Scientist: A tryptophan sits amid the site on our target, a cytochrome b5 heme-binding domain-containing protein from leotiomyceta. How does our 94-residue minibinder meet it?

Target: MSLIRMMIGVDGGKCYVAIKGKVYDVTGNKAYQPGGSYHVFAGKDASRALGKTSTKPEDVQADWSDLDDKEKGVLEDWVTFFSKRYNIVGVVEGATNLG

Starting binder: MRDILKKMIKRLMNLSEDDVEEVADEIMDLIEEVEEEIEAAGESGADIEKAKKKVEKKILKIVKKYKPGKPKKETNRMAKTLSFQIRMLVDANQ

Computed backbone of the complex, before any changes:
């Protein structure tokens, strides 16, 4: 089983989401499990998608350089929320999307 | 929840502080109503999706109430964004 599959909640494993270089443990939230509304984010970087308010697979990526100022603010609000709600279990090594 | 919700409302709708408080109150009441409906319906996926759709419609009414002069495209976009934010906040408290 690949590390990515363990990070997406398959078979009761851990579920992680990366946002602006931080890795959050969302394991306890069923919405990130298979069939859930946010499973598309599981094991991936959701930075662009959260700024865009999108669950489209093509928006689930680390590169948020094309966000406008309002979308960047929305992404910042999500970082604040995730940092308060979920444990940060790591940082993305060599991340280029920190700010 | 209320503090982050107010921050999101203020960013998205650019309202006065008093209006932000009023919108936050209406949304918190809506969240409570929806959570009661989900609890009563159990864990049925169809009933949960119906409740979430109801929330989006009610959010659009709130947006139009506090932004009555804005184009339909803009108020629909605000409602969609705010509904997504509320849904994620609610799902995080499950």

Colleague: Every structure and binding effect here is computed, not measured. That tryptophan, Trp78, touches binder Met8 in helix 1 and Phe84, Gln85 and Met88 in helix 4. Binder Ile4, Leu89 and Ala92 lie against target Phe81, while binder Lys7 and Arg11 form salt bridges with target Asp77. Each variant mutates the parent, meaning the best binder so far.

Scientist: What does p.Met88Leu + p.Leu89Met do?

Colleague: It is predicted to impair binding severely, with no reliable placement on the target. The parent's Met88 nestles among target Tyr38, Leu50, Trp78 and Phe82. Branched leucine may fit there less well than flexible methionine, though either mutation could be responsible.

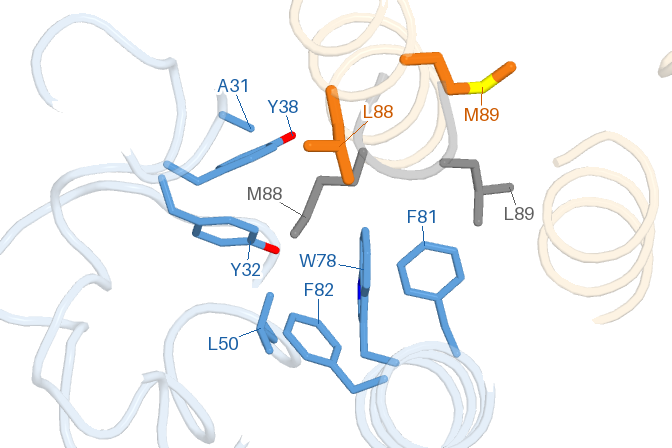
The p.Met88Leu + p.Leu89Met site near target Tyr38, Trp78 and Phe81, with old side chains gray, new ones orange and target residues blue. Only one of the repeated predictions is pictured each time, with dashes for its possible hydrogen bonds; the text counts only contacts that most of the models share.

Scientist: And p.Ile4Lys + p.Arg11Tyr?

Colleague: It scores far below the parent and cannot be confidently positioned. Lysine puts charge where isoleucine met target Phe81, and tyrosine cannot keep arginine's salt bridge to target Asp77. Both might contribute.

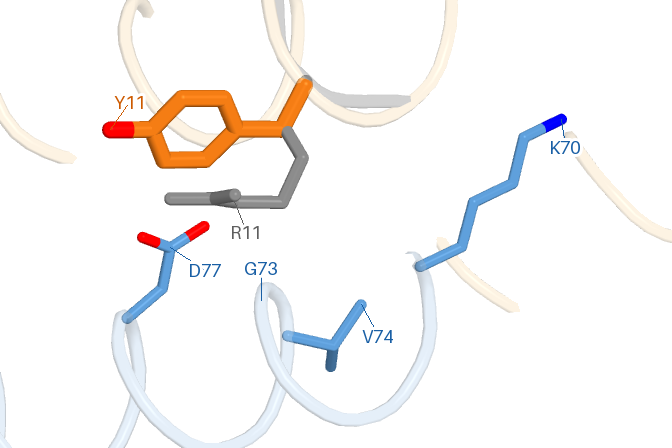
The p.Arg11Tyr site, overlaid on the parent's pose, near target Gly73, Val74 and Asp77.

Scientist: What about p.Met88Phe + p.Leu89Ile?

Colleague: It comes out far behind in the prediction, again without a dependable complex. A rigid ring may crowd the hollow that binder Met88 occupies, but the neighboring change, beside target Phe81, is not tested separately.

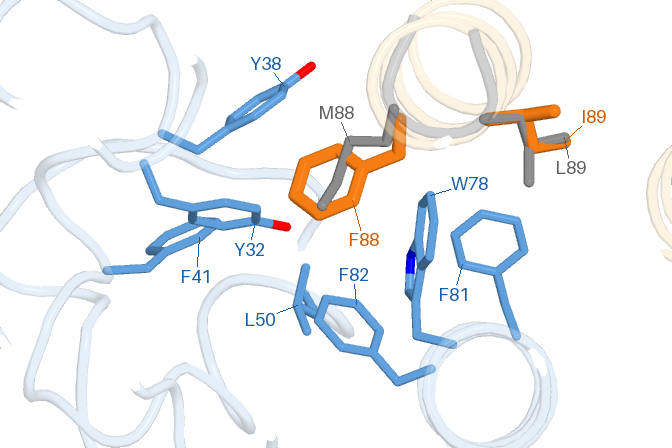
Mutations p.Met88Phe + p.Leu89Ile beside target Tyr38, Leu50, Trp78 and Phe81.

Scientist: How does p.Arg11Asn + p.Ala92Val fare?

Colleague: It scores about level with the parent, which stays. Binder Asn11 still touches target Gly73 but lacks the salt bridge. Binder Val92 trades target Arg85 for Asn29, Tyr32 and Tyr38. Gains may offset losses, or neither may matter much.

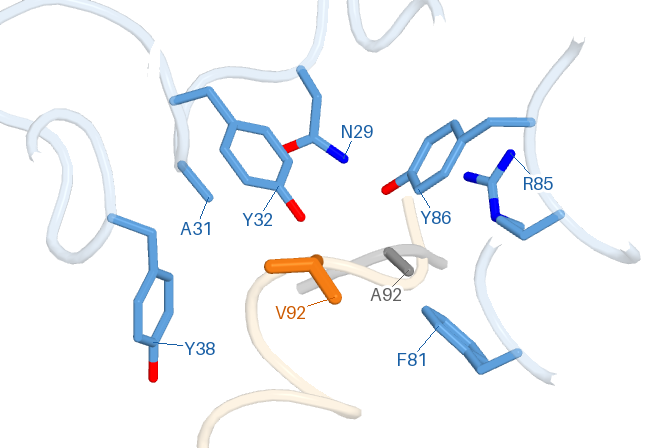
Mutation p.Ala92Val among target Asn29, Tyr32, Tyr38 and Phe81.

Scientist: And p.Lys7Leu + p.Thr81Leu?

Colleague: The modelled interface deteriorates sharply. Binder Leu7 only grazes target Asp77, losing the salt bridge, while binder Leu81 meets target Thr53 as threonine did. Greasy side chains may suit these polar neighbors poorly.

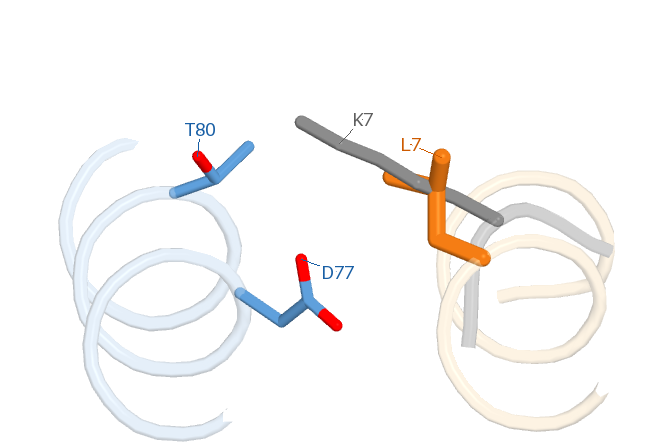
Mutation p.Lys7Leu near target Asp77 and Thr80.

Scientist: What happens with p.Lys7Arg + p.Asp91Met?

Colleague: It scores below the parent. Arginine preserves the salt bridge to target Asp77. Binder Met91 still rests against target Ala31 and Tyr38 but loses aspartate's hydrogen bond to that tyrosine, a plausible cost.

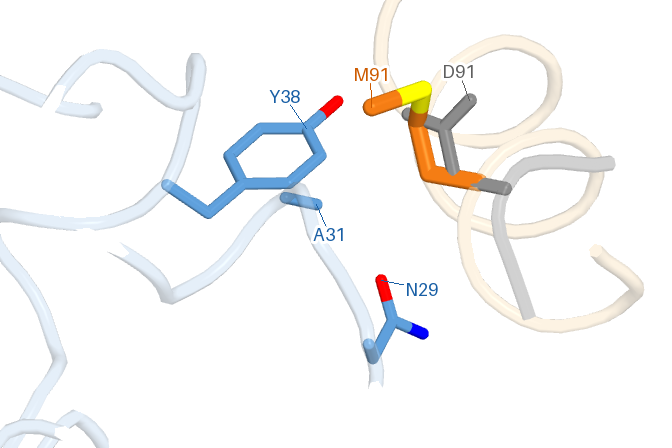
Mutation p.Asp91Met beside target Asn29, Ala31 and Tyr38.

Scientist: And p.Ile4Thr + p.Met8Phe?

Colleague: The pair is predicted to improve binding and becomes the parent. Binder Thr4 retains target Phe81, and binder Phe8 retains target Asp77 and Trp78. Binder Leu89 now reaches Trp78 too, while Lys7 touches Asp77 without a salt bridge. The new ring may tighten packing around the tryptophan, though the credit cannot be divided.

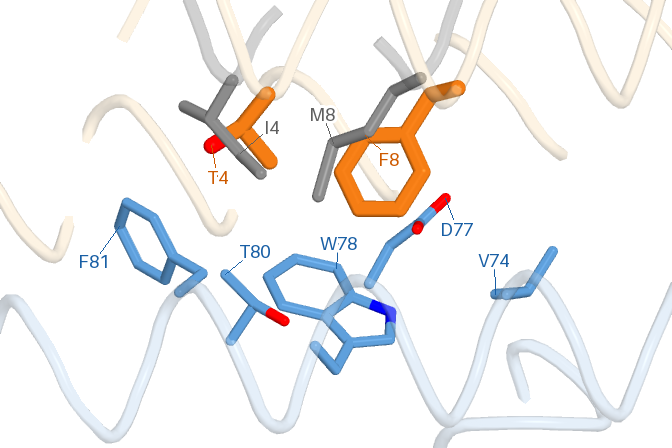
Mutations p.Ile4Thr + p.Met8Phe near target Asp77, Trp78 and Phe81.

Scientist: What of p.Phe8His + p.Met88Phe?

Colleague: It falls far behind in the prediction, with no trustworthy arrangement. Histidine brings polarity beside target Trp78, and phenylalanine again replaces binder Met88. The recurrence suggests that methionine's shape matters, without isolating it.

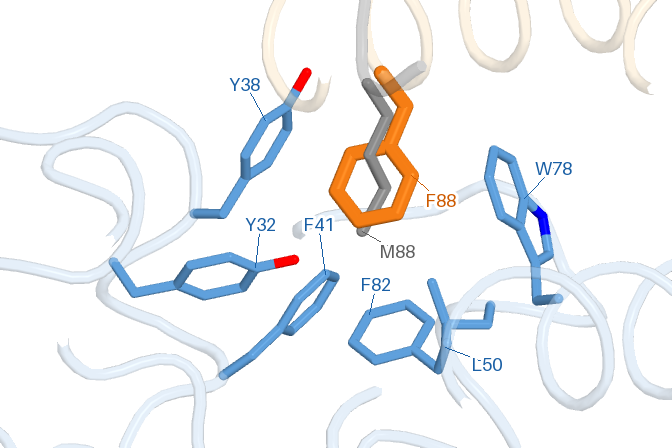
Mutation p.Met88Phe among target Tyr38, Leu50, Trp78 and Phe82.

Scientist: How about p.Lys7Leu + p.Gln85Leu?

Colleague: It scores far below the parent. Binder Leu7 shifts from target Asp77 to Thr80, and binder Leu85 adds target Phe81. Salt bridges appear elsewhere, but binder Met88 loses target Leu50 and binder Arg11 loses target Val74. Perhaps the new contacts come with poorer seating.

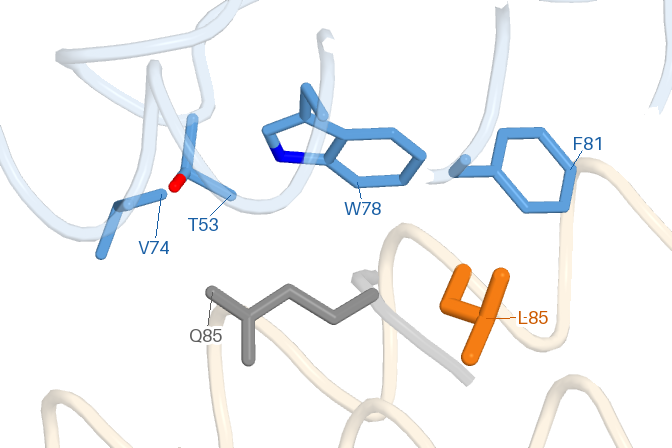
Mutation p.Gln85Leu near target Thr53, Trp78 and Phe81.

Scientist: And p.Arg11Gln + p.Gln85Ser?

Colleague: This is predicted to impair binding. Binder Gln11 hydrogen-bonds to the backbone of target Lys70 but gives up Val74 and the Asp77 salt bridge. Binder Ser85 still touches target Trp78. The shorter side chains may cover this target helix less well.

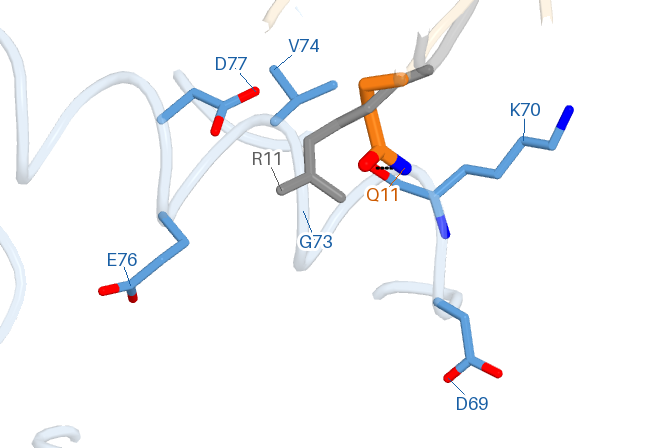
Mutation p.Arg11Gln near target Lys70, Gly73, Val74 and Asp77.

Scientist: What does p.Phe8Met + p.Arg11Lys give?

Colleague: It comes out far behind in the prediction, and its placement is uncertain. The ring against target Trp78 is gone, and lysine keeps the charge but lacks arginine's broad hydrogen-bonding group. Since the starting binder accommodates Met8, the size of the drop is hard to explain.

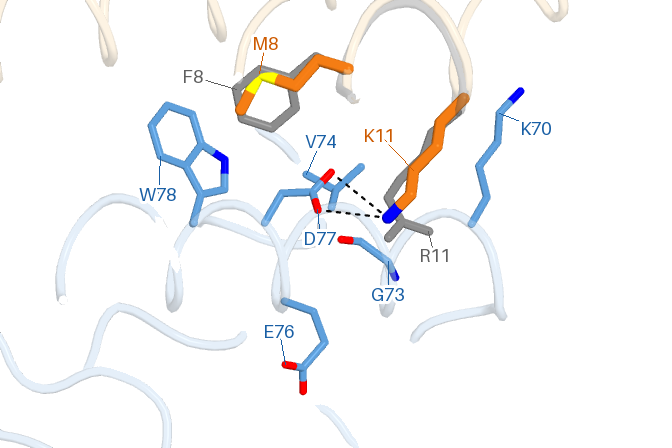
Mutations p.Phe8Met + p.Arg11Lys beside target Gly73, Asp77 and Trp78.

Scientist: And p.Asp3Glu + p.Leu89Ile + p.Asn93Tyr?

Colleague: The modelled interface improves, and all three carry forward. Binder Tyr93 lies against target Phe81 and Arg85, where asparagine had no lasting contact. Binder Ile89 keeps target Trp78 and Phe81, position 3 remains unengaged, and binder Arg87 gains a backbone hydrogen bond with target Tyr38. An aromatic ring suits both phenylalanine and arginine, so Tyr93 may contribute. Isoleucine's acceptance here also casts suspicion on its earlier partner, p.Met88Phe.

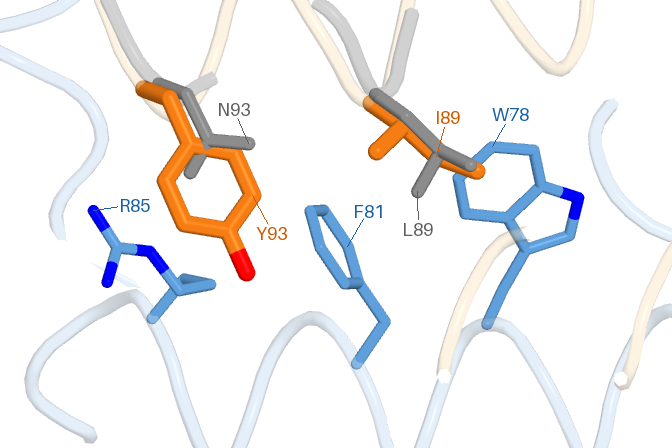
Mutations p.Leu89Ile + p.Asn93Tyr near target Trp78, Phe81 and Arg85.

Scientist: What about p.Phe84Ser + p.Ala92Leu?

Colleague: It is predicted to impair binding greatly. Binder Phe84 covered target Tyr38, Thr53 and Thr55, whereas serine just brushes Thr53. Binder Leu92 reaches more target aromatics, but binder Gln85 leaves target Trp78. Removing bulk at one spot and adding it at another may unseat helix 4.

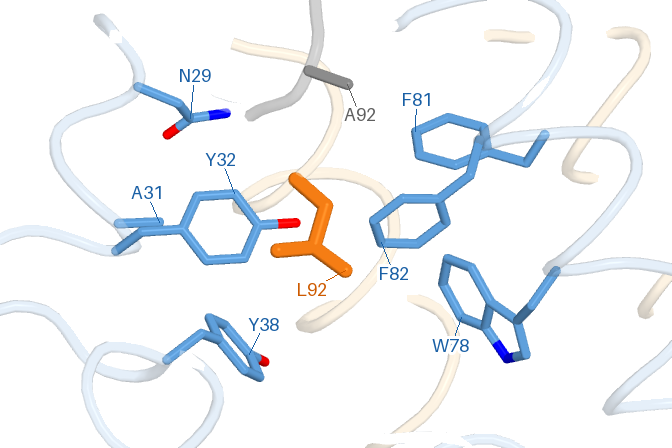
Mutation p.Ala92Leu among target Tyr32, Tyr38, Trp78, Phe81 and Phe82.

Scientist: And p.Phe8Leu + p.Asp91Ser?

Colleague: The modelled interface deteriorates badly. Binder Leu8 loses steady contact with target Asp77 and Trp78. Binder Ser91 hydrogen-bonds to target Asn29 but leaves Tyr38. Both replacements may be too short to reach the old partners.

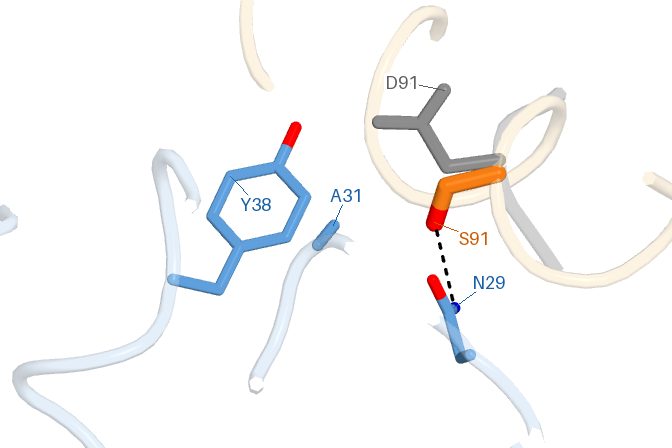
Mutation p.Asp91Ser beside target Asn29, Ala31 and Tyr38.

Scientist: How does p.Thr4Gln + p.Phe84Tyr do?

Colleague: It scores below the parent. Binder Gln4 keeps target Phe81. Binder Tyr84 keeps target Thr53 and Thr55 but loses Tyr38, as does binder Arg87. The added hydroxyl may fit awkwardly, though the contacts do not settle the cause.

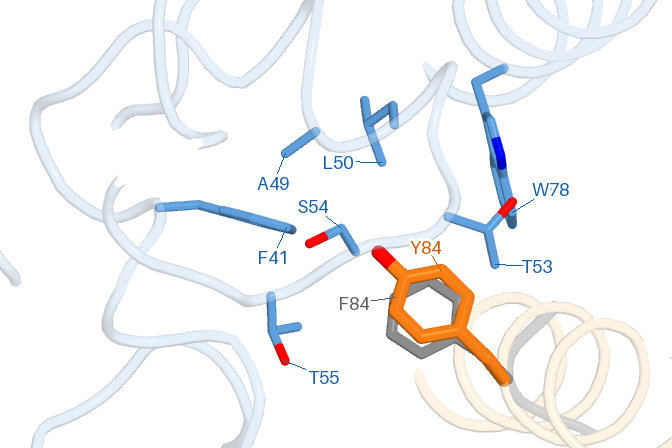
Mutation p.Phe84Tyr near target Leu50, Thr53 and Thr55.

Scientist: And p.Lys10Trp + p.Phe84Leu?

Colleague: It comes out ahead in the prediction and is kept. Binder position 10 has no stable target contact before or after. Binder Leu84 holds target Thr53 and Thr55 without Tyr38, so that contact seems dispensable. Binder Gln85 gains packing and a hydrogen bond with Thr53, and binder Lys7 returns to target Asp77. Smaller leucine may let the helix settle against the target loop, although tryptophan could act indirectly.

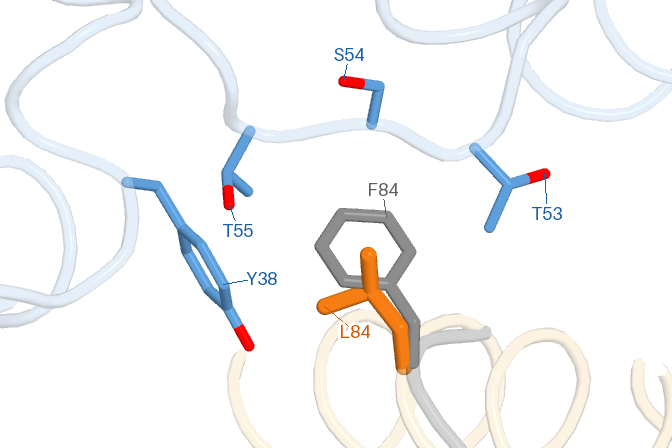
Mutation p.Phe84Leu beside target Tyr38, Thr53, Ser54 and Thr55.

Scientist: Which design is best overall?

Colleague: That last variant, which scores far above the start and has a confidently predicted interface. It carries p.Asp3Glu + p.Ile4Thr + p.Met8Phe + p.Lys10Trp + p.Phe84Leu + p.Leu89Ile + p.Asn93Tyr.

Final binder: MRETLKKFIWRLMNLSEDDVEEVADEIMDLIEEVEEEIEAAGESGADIEKAKKKVEKKILKIVKKYKPGKPKKETNRMAKTLSLQIRMIVDAYQ

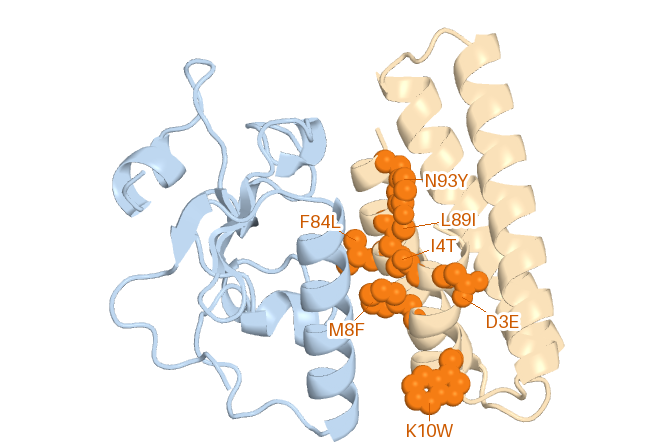
The final complex, with the target pale blue, the binder pale orange and side chains that differ from the start as orange spheres.

Scientist: So what does this target want from a binder?

Colleague: Mutations always come in groups here, so individual preferences are inferences. The predictions favor fitted hydrophobic packing around target Trp78 and Phe81, from the binder's aromatic Phe8, flexible Met88, aliphatic Ile89, small Ala92 and aromatic Tyr93. Binder Leu84 suits the target's Thr53 loop. Around that core they favor polar partners: binder Arg11 for target Asp77, Gln85 for Thr53, and Asp91 for Tyr38.

They disfavor variants that replace binder Met88 or Asp91, put leucine at 7, shrink Phe8, or place serine or tyrosine at 84. Extra bulk is no safe shortcut either: variants with leucine at 85 or 92 gain aromatic contacts yet fall far behind in the prediction.